# Mutating a nanobody against a DUF835 protein

## The starting design

The starting design was a 113-residue nanobody, modelled against a helix and neighbouring loops of a DUF835 domain-containing protein from Methanomassiliicoccales. Every structure here was predicted, and every verdict on binding was drawn from those predictions without any measurement.

Target sequence: MPGLTKIETRNEVSLEIGFGNGVPLIDRGRVYLVREKRMDKTIRLLQDFDYSGAATMCVSRTHPDLLRERLPGSEIEAIWLSERSGDNNISPDQLHKILHRIDHFLMRNKNSVVMLDGIEYLTLFNEFQKVQMFVEEVNDMIMTSGSILLMPVDPDALDTRSIARLSRYTEVI

Starting nanobody: DVQLVESGGGLVQPGGSLRLSCAASESTVGDYAMAWYRQGPGEQRELVAVILFTGGIAYADSVKGRFTISRDNAKNMVYLLMSNLRPEDTAVYYCNRNKKGPWGQGTQVTVSS

A model of the two together, with the target as the first chain:
Amino acid sequence: MPGLTKIETRNEVSLEIGFGNGVPLIDRGRVYLVREKRMDKTIRLLQDFDYSGAATMCVSRTHPDLLRERLPGSEIEAIWLSERSGDNNISPDQLHKILHRIDHFLMRNKNSVVMLDGIEYLTLFNEFQKVQMFVEEVNDMIMTSGSILLMPVDPDALDTRSIARLSRYTEVI
Amino acid sequence: DVQLVESGGGLVQPGGSLRLSCAASESTVGDYAMAWYRQGPGEQRELVAVILFTGGIAYADSVKGRFTISRDNAKNMVYLLMSNLRPEDTAVYYCNRNKKGPWGQGTQVTVSS
């Protein structure tokens, strides 16, 4: 066994995310609504999944350079929700383009992780029912790809009825 | 920035045990994945053990069953208990929070008869 540590192949670590410190078991094929004011818990979960080798996509109001600084050593595909032009920028009123990019990523990467930050930002540009239908479509894609969706949401940024509607098909953590 | 200081290394005979410690300058060891890496002479740095934010634990195959990672959030410490040590475990051991540097000085473990 020790002889393999002398070849140029790196040691590999295979991880499954489980229970710990009050964070529930996270299963594949599920959408999680992460209640937090900033992306601290979500970033920590993404770091955990990166140890398992999962491909990661981030759709966020946070600029991709800042996200990559918070996820050092991780290769992420980042979409910036912004009205500024750019190849990986998508205006928050173009839900169909966001959906297409997520679908494309999930088709290429089974058992992956997607972070969708900024649901409340999307509701500023779209009627809530359209945002709800968008999340339902992403949920379908998550279920079929065996992937995980993390949605950091500030519970004070959406009214109680909106949170309840999103919670119908998400796991709240 | 958090500072991580490794200690507890030394010279030990094959079959012996050591406990490495990693002291963090801030109360954050329970909030992030914490990992031990090692680098042997002329080798690249390799992951040895990790304790995840979620509490999951994983080990490199070469140390599984012999090493135990743990943490103490109250003391802001991460530990690596190394048992049944072998000469190939000889390395500088580093504690790290984010999979990347900056790396500390590490703590030397030498296993020789």

Residues are numbered sequentially along each chain, not by an antibody scheme.

The binder's CDR2 lay across the helix, where Phe53 and Thr54 hydrogen-bonded to target Asp48. Binder Ala33, Leu47, Val50, Leu52 and Lys99 gathered around target Tyr51. Salt bridges joined Asp31 in CDR1 to target Arg44, and Lys99 in CDR3 to target Asp50. Each trial mutated the binder and was compared with the parent, the best design up to that point.

## The salt bridges and their neighbours

Trial 1 put serine in place of Asn98 and leucine in place of Lys99, and was predicted to be deleterious. In the parent, Asn98 rested on target Pro72, while Lys99 paired with target Asp50 and lay against Tyr51. The variant could not be placed reliably. Leucine cannot form a salt bridge, which may have mattered, but the mutations were not separated.

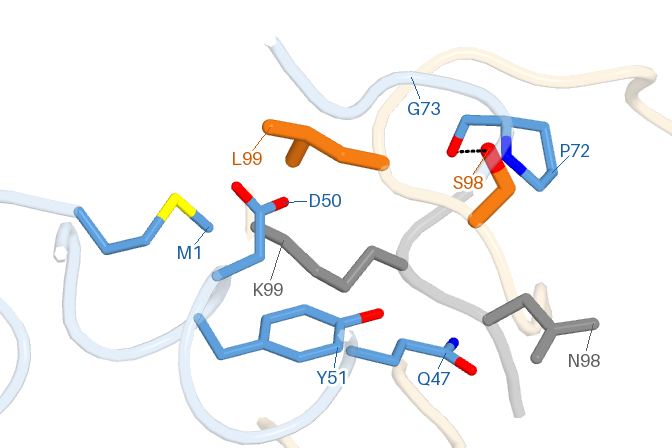
Serine in place of Asn98 and leucine in place of Lys99 near target Asp50, Tyr51 and Pro72, with old side chains gray, new ones orange and target residues blue. Only one of the repeated predictions is pictured each time, with dashes for its possible hydrogen bonds; a bond that most other predictions lack is treated as absent in the text.

In trial 2, asparagine in place of Asp31 was predicted to be neutral, and the parent was kept. The amide lost the salt bridge to target Arg44 but retained the packing and backbone hydrogen bond there. The pose shifted, and binder Thr54 lost its backbone bond to target Gly20. The charge at position 31 therefore seemed dispensable.

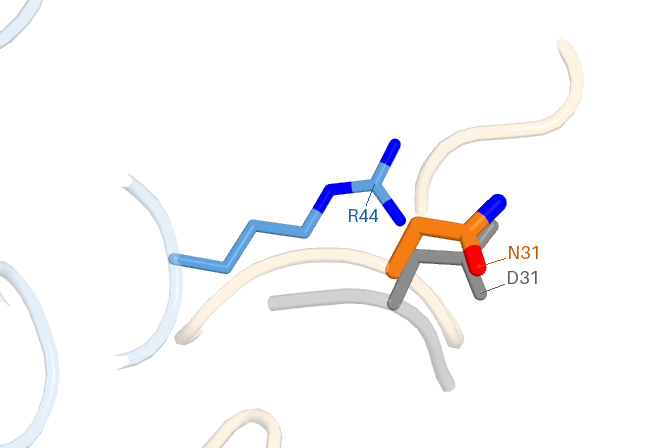
Asparagine in place of Asp31, beside target Arg44.

Trial 3 combined glutamate in place of Asp31 with proline in place of Phe53, a pair predicted to be strongly deleterious. Asp31 had paired with target Arg44, and Phe53 had covered target Lys41, Arg44 and Leu45 while its backbone bonded to Asp48. No dependable pose emerged. Proline has no amide hydrogen to donate, a plausible cause, though the longer acid may have contributed.

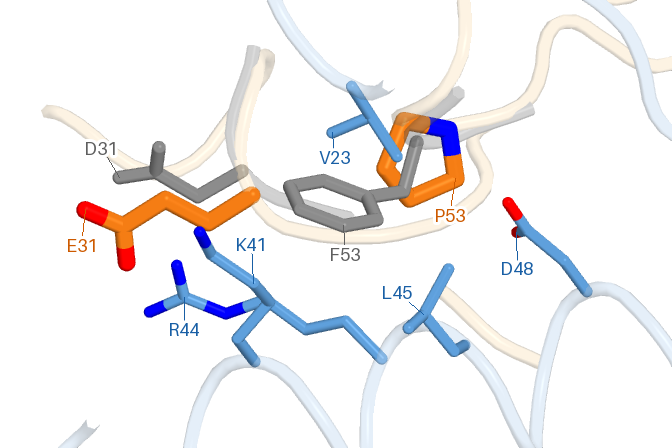
Glutamate in place of Asp31 and proline in place of Phe53, overlaid on the parent's pose near target Lys41, Arg44, Leu45 and Asp48.

## CDR2 and the target's N-terminal loop

Tryptophan in place of Gly56, in trial 4, was predicted to be deleterious. The glycine had made no consistent target contact, and the variant's position was uncertain, so the contacts offered no explanation.

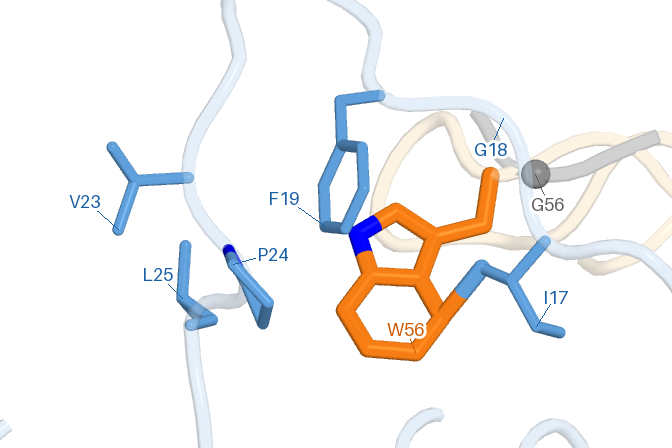
Tryptophan in place of Gly56, with target Ile17, Gly18, Phe19 and Leu25.

Trial 5 introduced asparagine in place of Ala58 and was predicted to be beneficial. Alanine had packed against target Leu15, whereas asparagine only grazed target Ser14 in a shifted pose. That faint contact did not account for the gain, which may have come from the repositioning. Asn58 was carried forward.

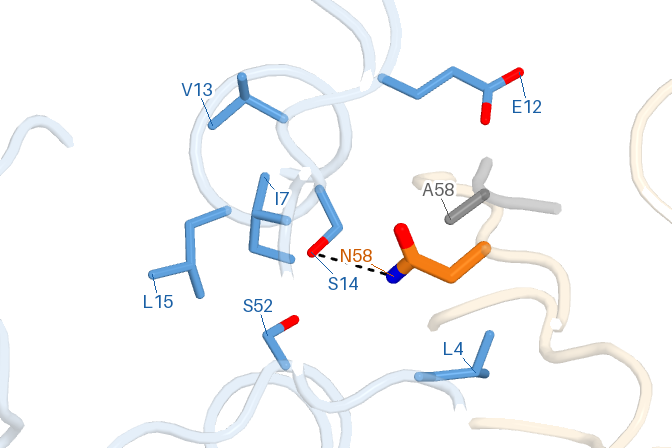
Asparagine in place of Ala58, near target Val13, Ser14 and Leu15.

## Around the target's Asp48 and Tyr51

For trial 6, phenylalanine in place of Asn98 was predicted to be strongly deleterious. Asparagine had sat against target Pro72, and the variant had no trustworthy pose. A rigid aromatic ring may have been too large for this part of CDR3.

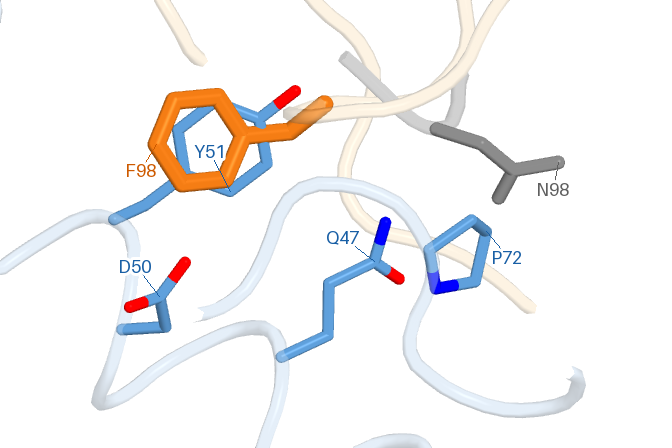
Phenylalanine in place of Asn98, overlaid on the parent's pose near target Gln47, Tyr51 and Pro72.

Trial 7 placed asparagine in place of Thr54 and serine in place of Gly56. Together they were predicted to be strongly deleterious. Thr54 had hydrogen-bonded to target Asp48 and the Gly18 backbone, and packed against Gly18 and Phe19, while binder Gly56 only skimmed that loop. The variant could not be positioned with confidence. Losing threonine's compact pairing of hydroxyl and methyl seemed the likelier cause, although neither mutation was tested alone.

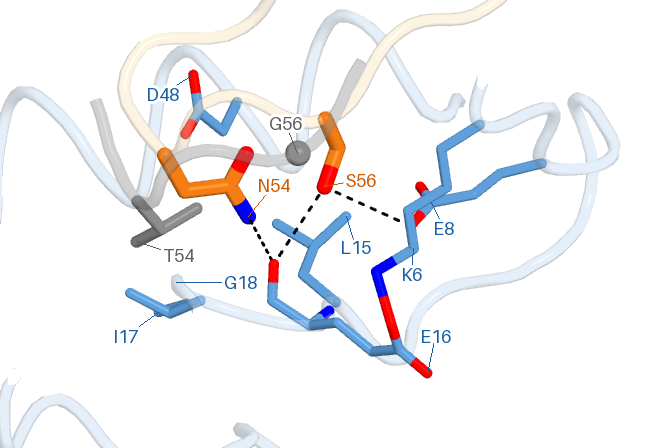
Asparagine in place of Thr54 and serine in place of Gly56, with target Glu16, Ile17, Gly18 and Asp48.

With arginine in place of Phe53, trial 8 was predicted to be strongly deleterious. The phenyl ring had lain on target Lys41, Arg44 and Leu45, and no reliable arrangement replaced this. A positive charge beside those basic residues may have been repelled.

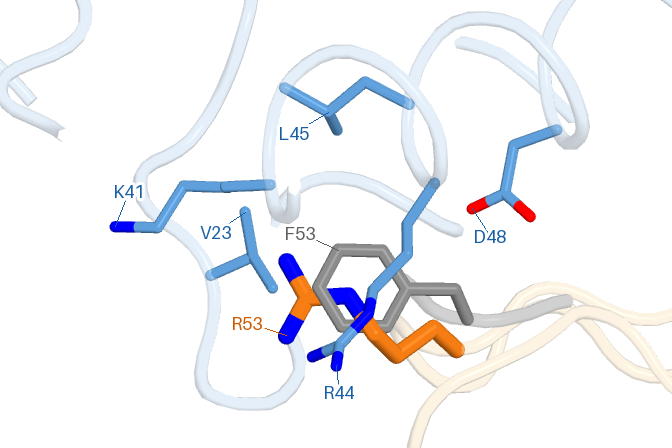
Arginine in place of Phe53, overlaid on the parent's pose near target Lys41, Arg44 and Asp48.

Trial 9 paired tryptophan in place of Leu52 with tyrosine in place of Gly56, and was predicted to be strongly deleterious. Leu52 had fitted against target Asp48 and Tyr51, while Gly56 had scarcely reached target Ser14 and Gly18. The new contacts could not be established. An indole might have crowded the helix, but the trial did not isolate it.

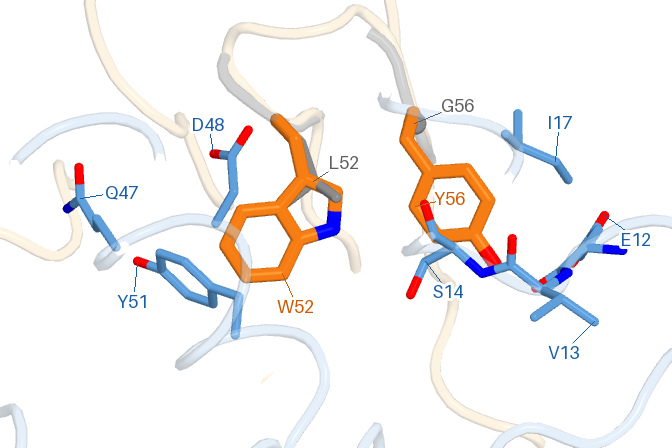
Tryptophan in place of Leu52 and tyrosine in place of Gly56, overlaid on the parent's pose near target Ser14, Ile17, Asp48 and Tyr51.

Glutamate in place of Lys99 was predicted to be strongly deleterious in trial 10. Lysine had offered a positive charge to target Asp50 and an aliphatic stem to Tyr51, and the variant found no convincing pose. Reversing the charge probably turned attraction into repulsion, consistent with the milder setback when trial 1 included an uncharged residue here.

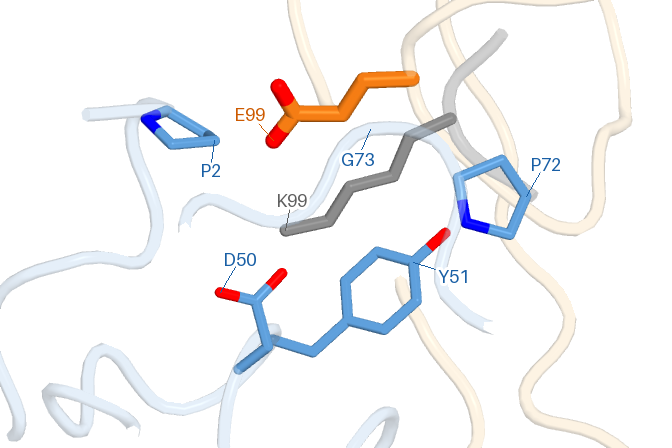
Glutamate in place of Lys99, overlaid on the parent's pose near target Asp50 and Tyr51.

Trial 11, isoleucine in place of Val50, was predicted to be strongly deleterious. Valine had packed against target Tyr51, but with isoleucine the complex became uncertain. Both residues are hydrophobic and beta-branched, so the result suggested a space too tight for even an extra methylene.

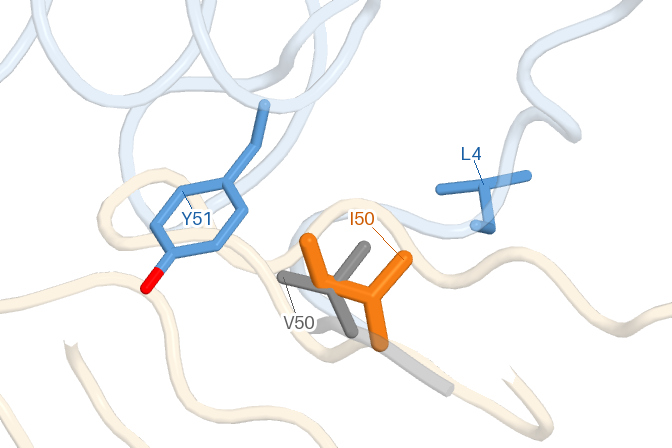
Isoleucine in place of Val50, with target Leu4 and Tyr51.

## The helix face and its flanking loops

In trial 12, proline in place of Ala33 and tyrosine in place of Gly56 were together predicted to be beneficial. Proline kept alanine's contacts with target Gln47 and Tyr51, and tyrosine packed against target Glu16, where glycine had hardly touched the loop.

As the pose shifted, binder Tyr32, Phe53 and Asn58 gained packing against target Gln47, Asp48 and Ile7, respectively. Binder Asp31 lost its backbone bond to target Arg44, and binder Leu47 and Asn98 lost their packing against target Tyr51 and Pro72. Proline may have stiffened CDR1 and tyrosine may have widened the interface, but neither could be credited alone. Both were carried forward.

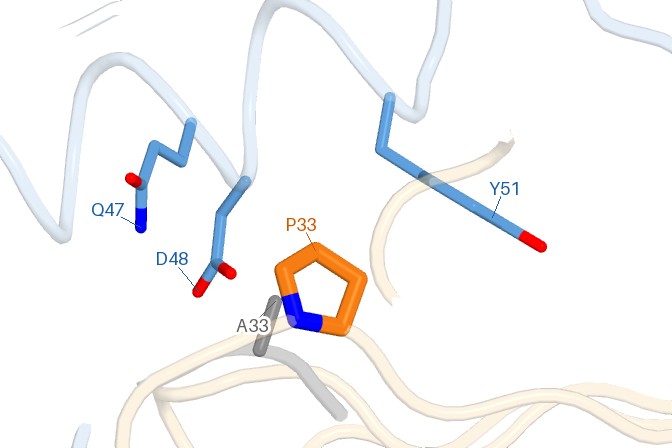
Proline in place of Ala33, with target Gln47, Asp48 and Tyr51.

Trial 13 put alanine in place of Phe53, a mutation predicted to be beneficial. Alanine gave up the ring's packing against target Leu45 and Asp48, but kept the backbone bond to Asp48, still touched Arg44 and added a backbone bond to it.

In the adjusted pose, the backbone of binder Gly30 also bonded to target Arg44, while binder Tyr32 and Leu47 met target Pro72 and Val13. Binder Asp31, Thr54 and Asn58 lost packing against target Arg44, Ile17 and Ile7, respectively. The smaller side chain apparently let the main chain engage Arg44 more fully. This variant became the parent.

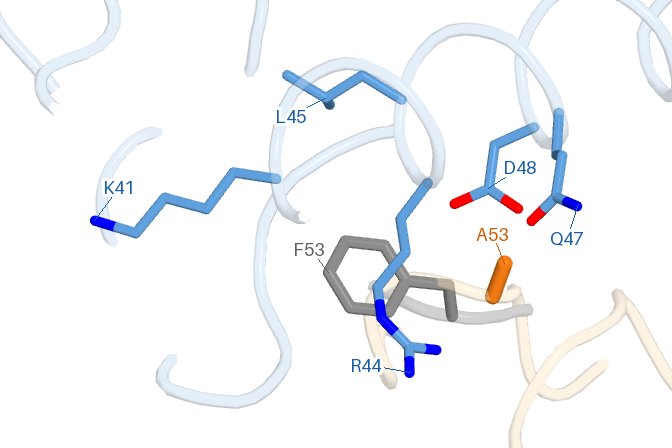
Alanine in place of Phe53, with target Lys41, Arg44, Leu45 and Asp48.

Glycine in place of Asn98, in trial 14, was predicted to be neutral and was not retained. By now asparagine only brushed target Gln47, Tyr51 and Pro72, and glycine brushed Tyr51 alone. Binder Leu52 lost its packing against target Tyr51, binder Lys99 its bond to that residue's backbone, and binder Lys100 its salt bridge to target Asp50. Why these losses cost so little was unclear, but position 98 seemed to tolerate trimming better than added bulk.

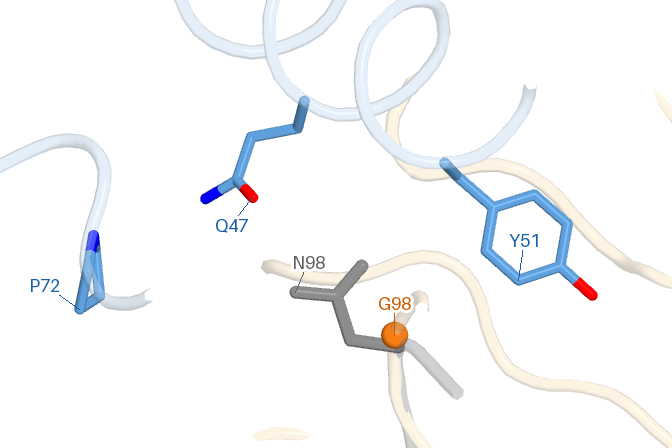
Glycine in place of Asn98, with target Gln47, Tyr51 and Pro72.

Trial 15 introduced tryptophan in place of Ala53 and was predicted to be strongly deleterious. The indole covered target Lys41, Arg44 and Leu45, much as phenylalanine had, and the backbone bond to Asp48 survived. However, the pose moved, and target Arg44 lost its bonds to the binder backbone at positions 30 and 53. Binder Tyr32 and Leu47 also left target Pro72 and Val13.

New packing of binder Asp31 against target Arg44, and a bond from binder Lys99 to the target's Asp50 backbone, did not compensate. The order of alanine, phenylalanine and tryptophan suggested that backbone access mattered more here than side-chain coverage.

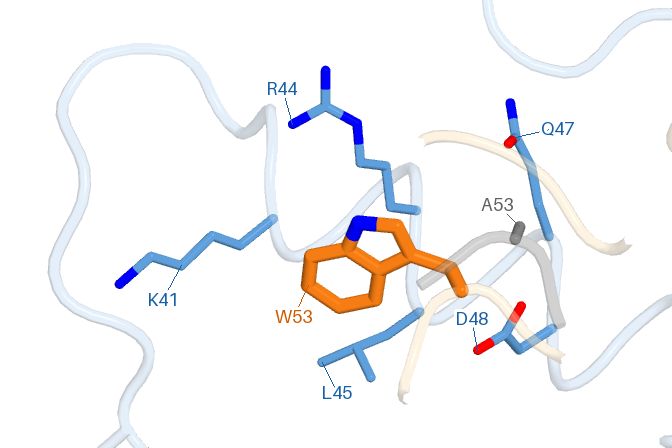
Tryptophan in place of Ala53, with target Lys41, Arg44, Leu45 and Asp48.

## Along the CDR2 hairpin

Proline in place of Ala53 and asparagine in place of Tyr56 made up trial 16, which was predicted to be strongly deleterious. The Ala53 backbone had bonded to target Arg44 and Asp48. Tyr56 had hydrogen-bonded to target Glu16 and rested on Glu16, Gly18 and Leu25. The variant gave no reliable pose. As in trial 3, proline's missing amide hydrogen was a plausible cause, again confounded by a second mutation.

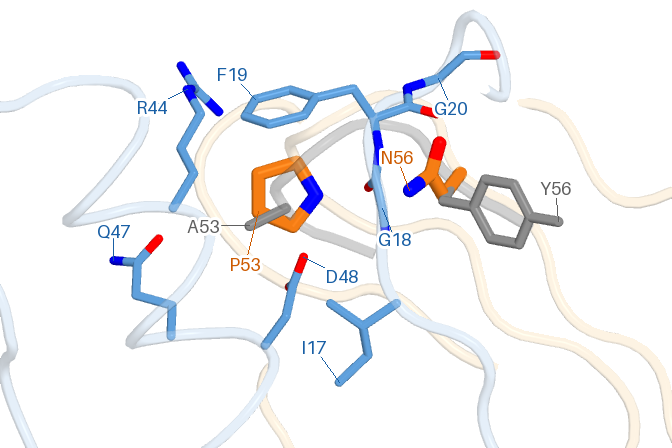
Proline in place of Ala53 and asparagine in place of Tyr56, overlaid on the parent's pose near target Gly18, Arg44 and Asp48.

In trial 17, lysine in place of Tyr56 was predicted to be neutral. Lysine kept the packing against target Glu16 and Leu25, without the hydrogen bond or the Gly18 contact. Its long aliphatic stem apparently stood in for the ring, suggesting that tyrosine's hydroxyl was not essential. The parent kept Tyr56.

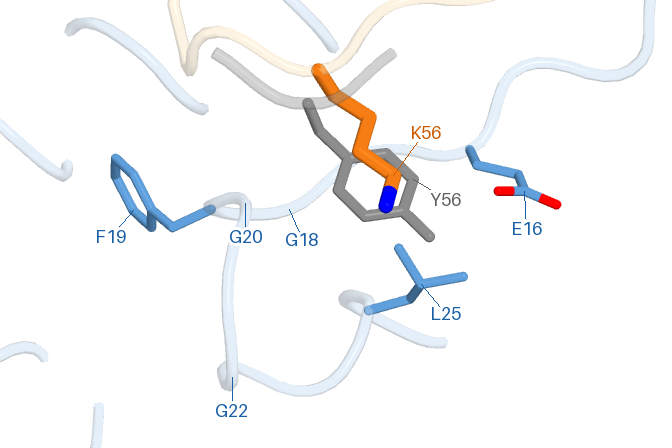
Lysine in place of Tyr56, with target Glu16, Gly18 and Leu25.

Trial 18 combined arginine in place of Val50 with glutamate in place of Gly55, and the pair was predicted to be strongly deleterious. Val50 had rested on target Tyr51, and Gly55 had only just reached target Gly20. The variant's placement was unresolved. A long, charged residue probably fitted poorly where even isoleucine was disfavoured, though replacing glycine could also have strained the turn.

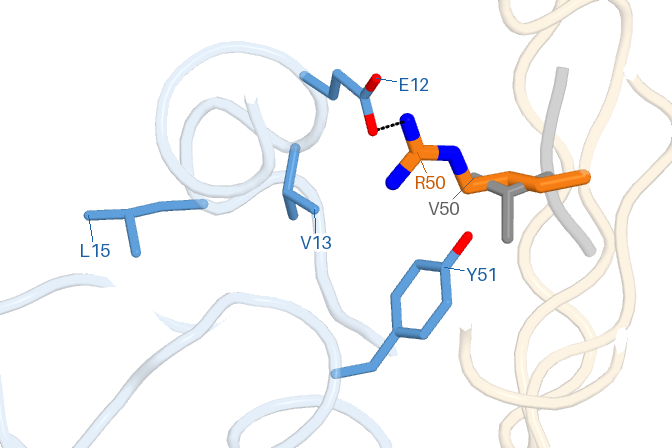
Arginine in place of Val50, with target Glu12, Val13, Leu15 and Tyr51.

## The whole interface

The best design came from trial 13. It carried proline in place of Ala33, alanine in place of Phe53, tyrosine in place of Gly56 and asparagine in place of Ala58. Together these mutations were predicted to be strongly beneficial relative to the start, although confidence in the modelled interface was only moderate.

Final nanobody: DVQLVESGGGLVQPGGSLRLSCAASESTVGDYPMAWYRQGPGEQRELVAVILATGYINYADSVKGRFTISRDNAKNMVYLLMSNLRPEDTAVYYCNRNKKGPWGQGTQVTVSS

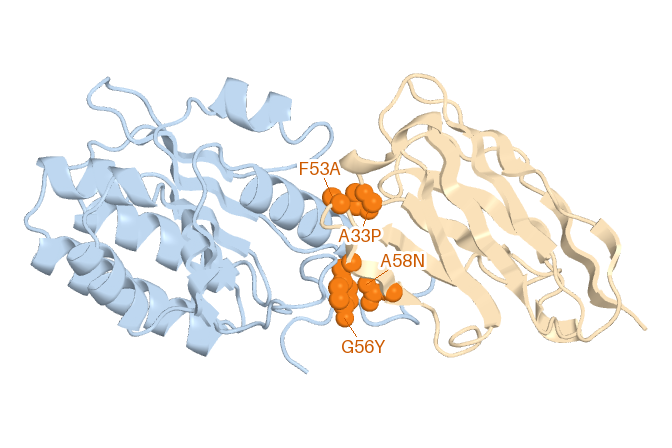
The whole final complex, with the target pale blue, the binder pale orange and side chains that differ from the start as orange spheres.

The predictions favoured a binder that fitted compactly against the target helix. Binder Pro33, Val50 and Leu52 supplied modest nonpolar side chains around target Tyr51, and framework Tyr37 added a hydrogen bond. Position 53 did best with a small residue whose backbone could bond to target Arg44 and Asp48, next to a threonine at 54 that linked target Asp48 to the Gly18 backbone. In CDR3, positive charge suited the region around target Asp50: binder Lys100 formed the final salt bridge, while Lys99 packed against target Tyr51 and bonded to its backbone.

Toward the edges, the predictions favoured asparagine at binder position 58, which finally bonded to the target's Glu16 backbone, and accepted either tyrosine or lysine at 56. Asparagine at 31 and glycine at 98 were tolerated. They disfavoured enlarging Val50, placing tryptophan or arginine at 53, tryptophan at 56 or phenylalanine at 98, and reversing the charge at 99. Proline at 53, tryptophan at 52, asparagine at 54 and glutamate at 55 also looked best avoided, though each was seen only alongside another mutation.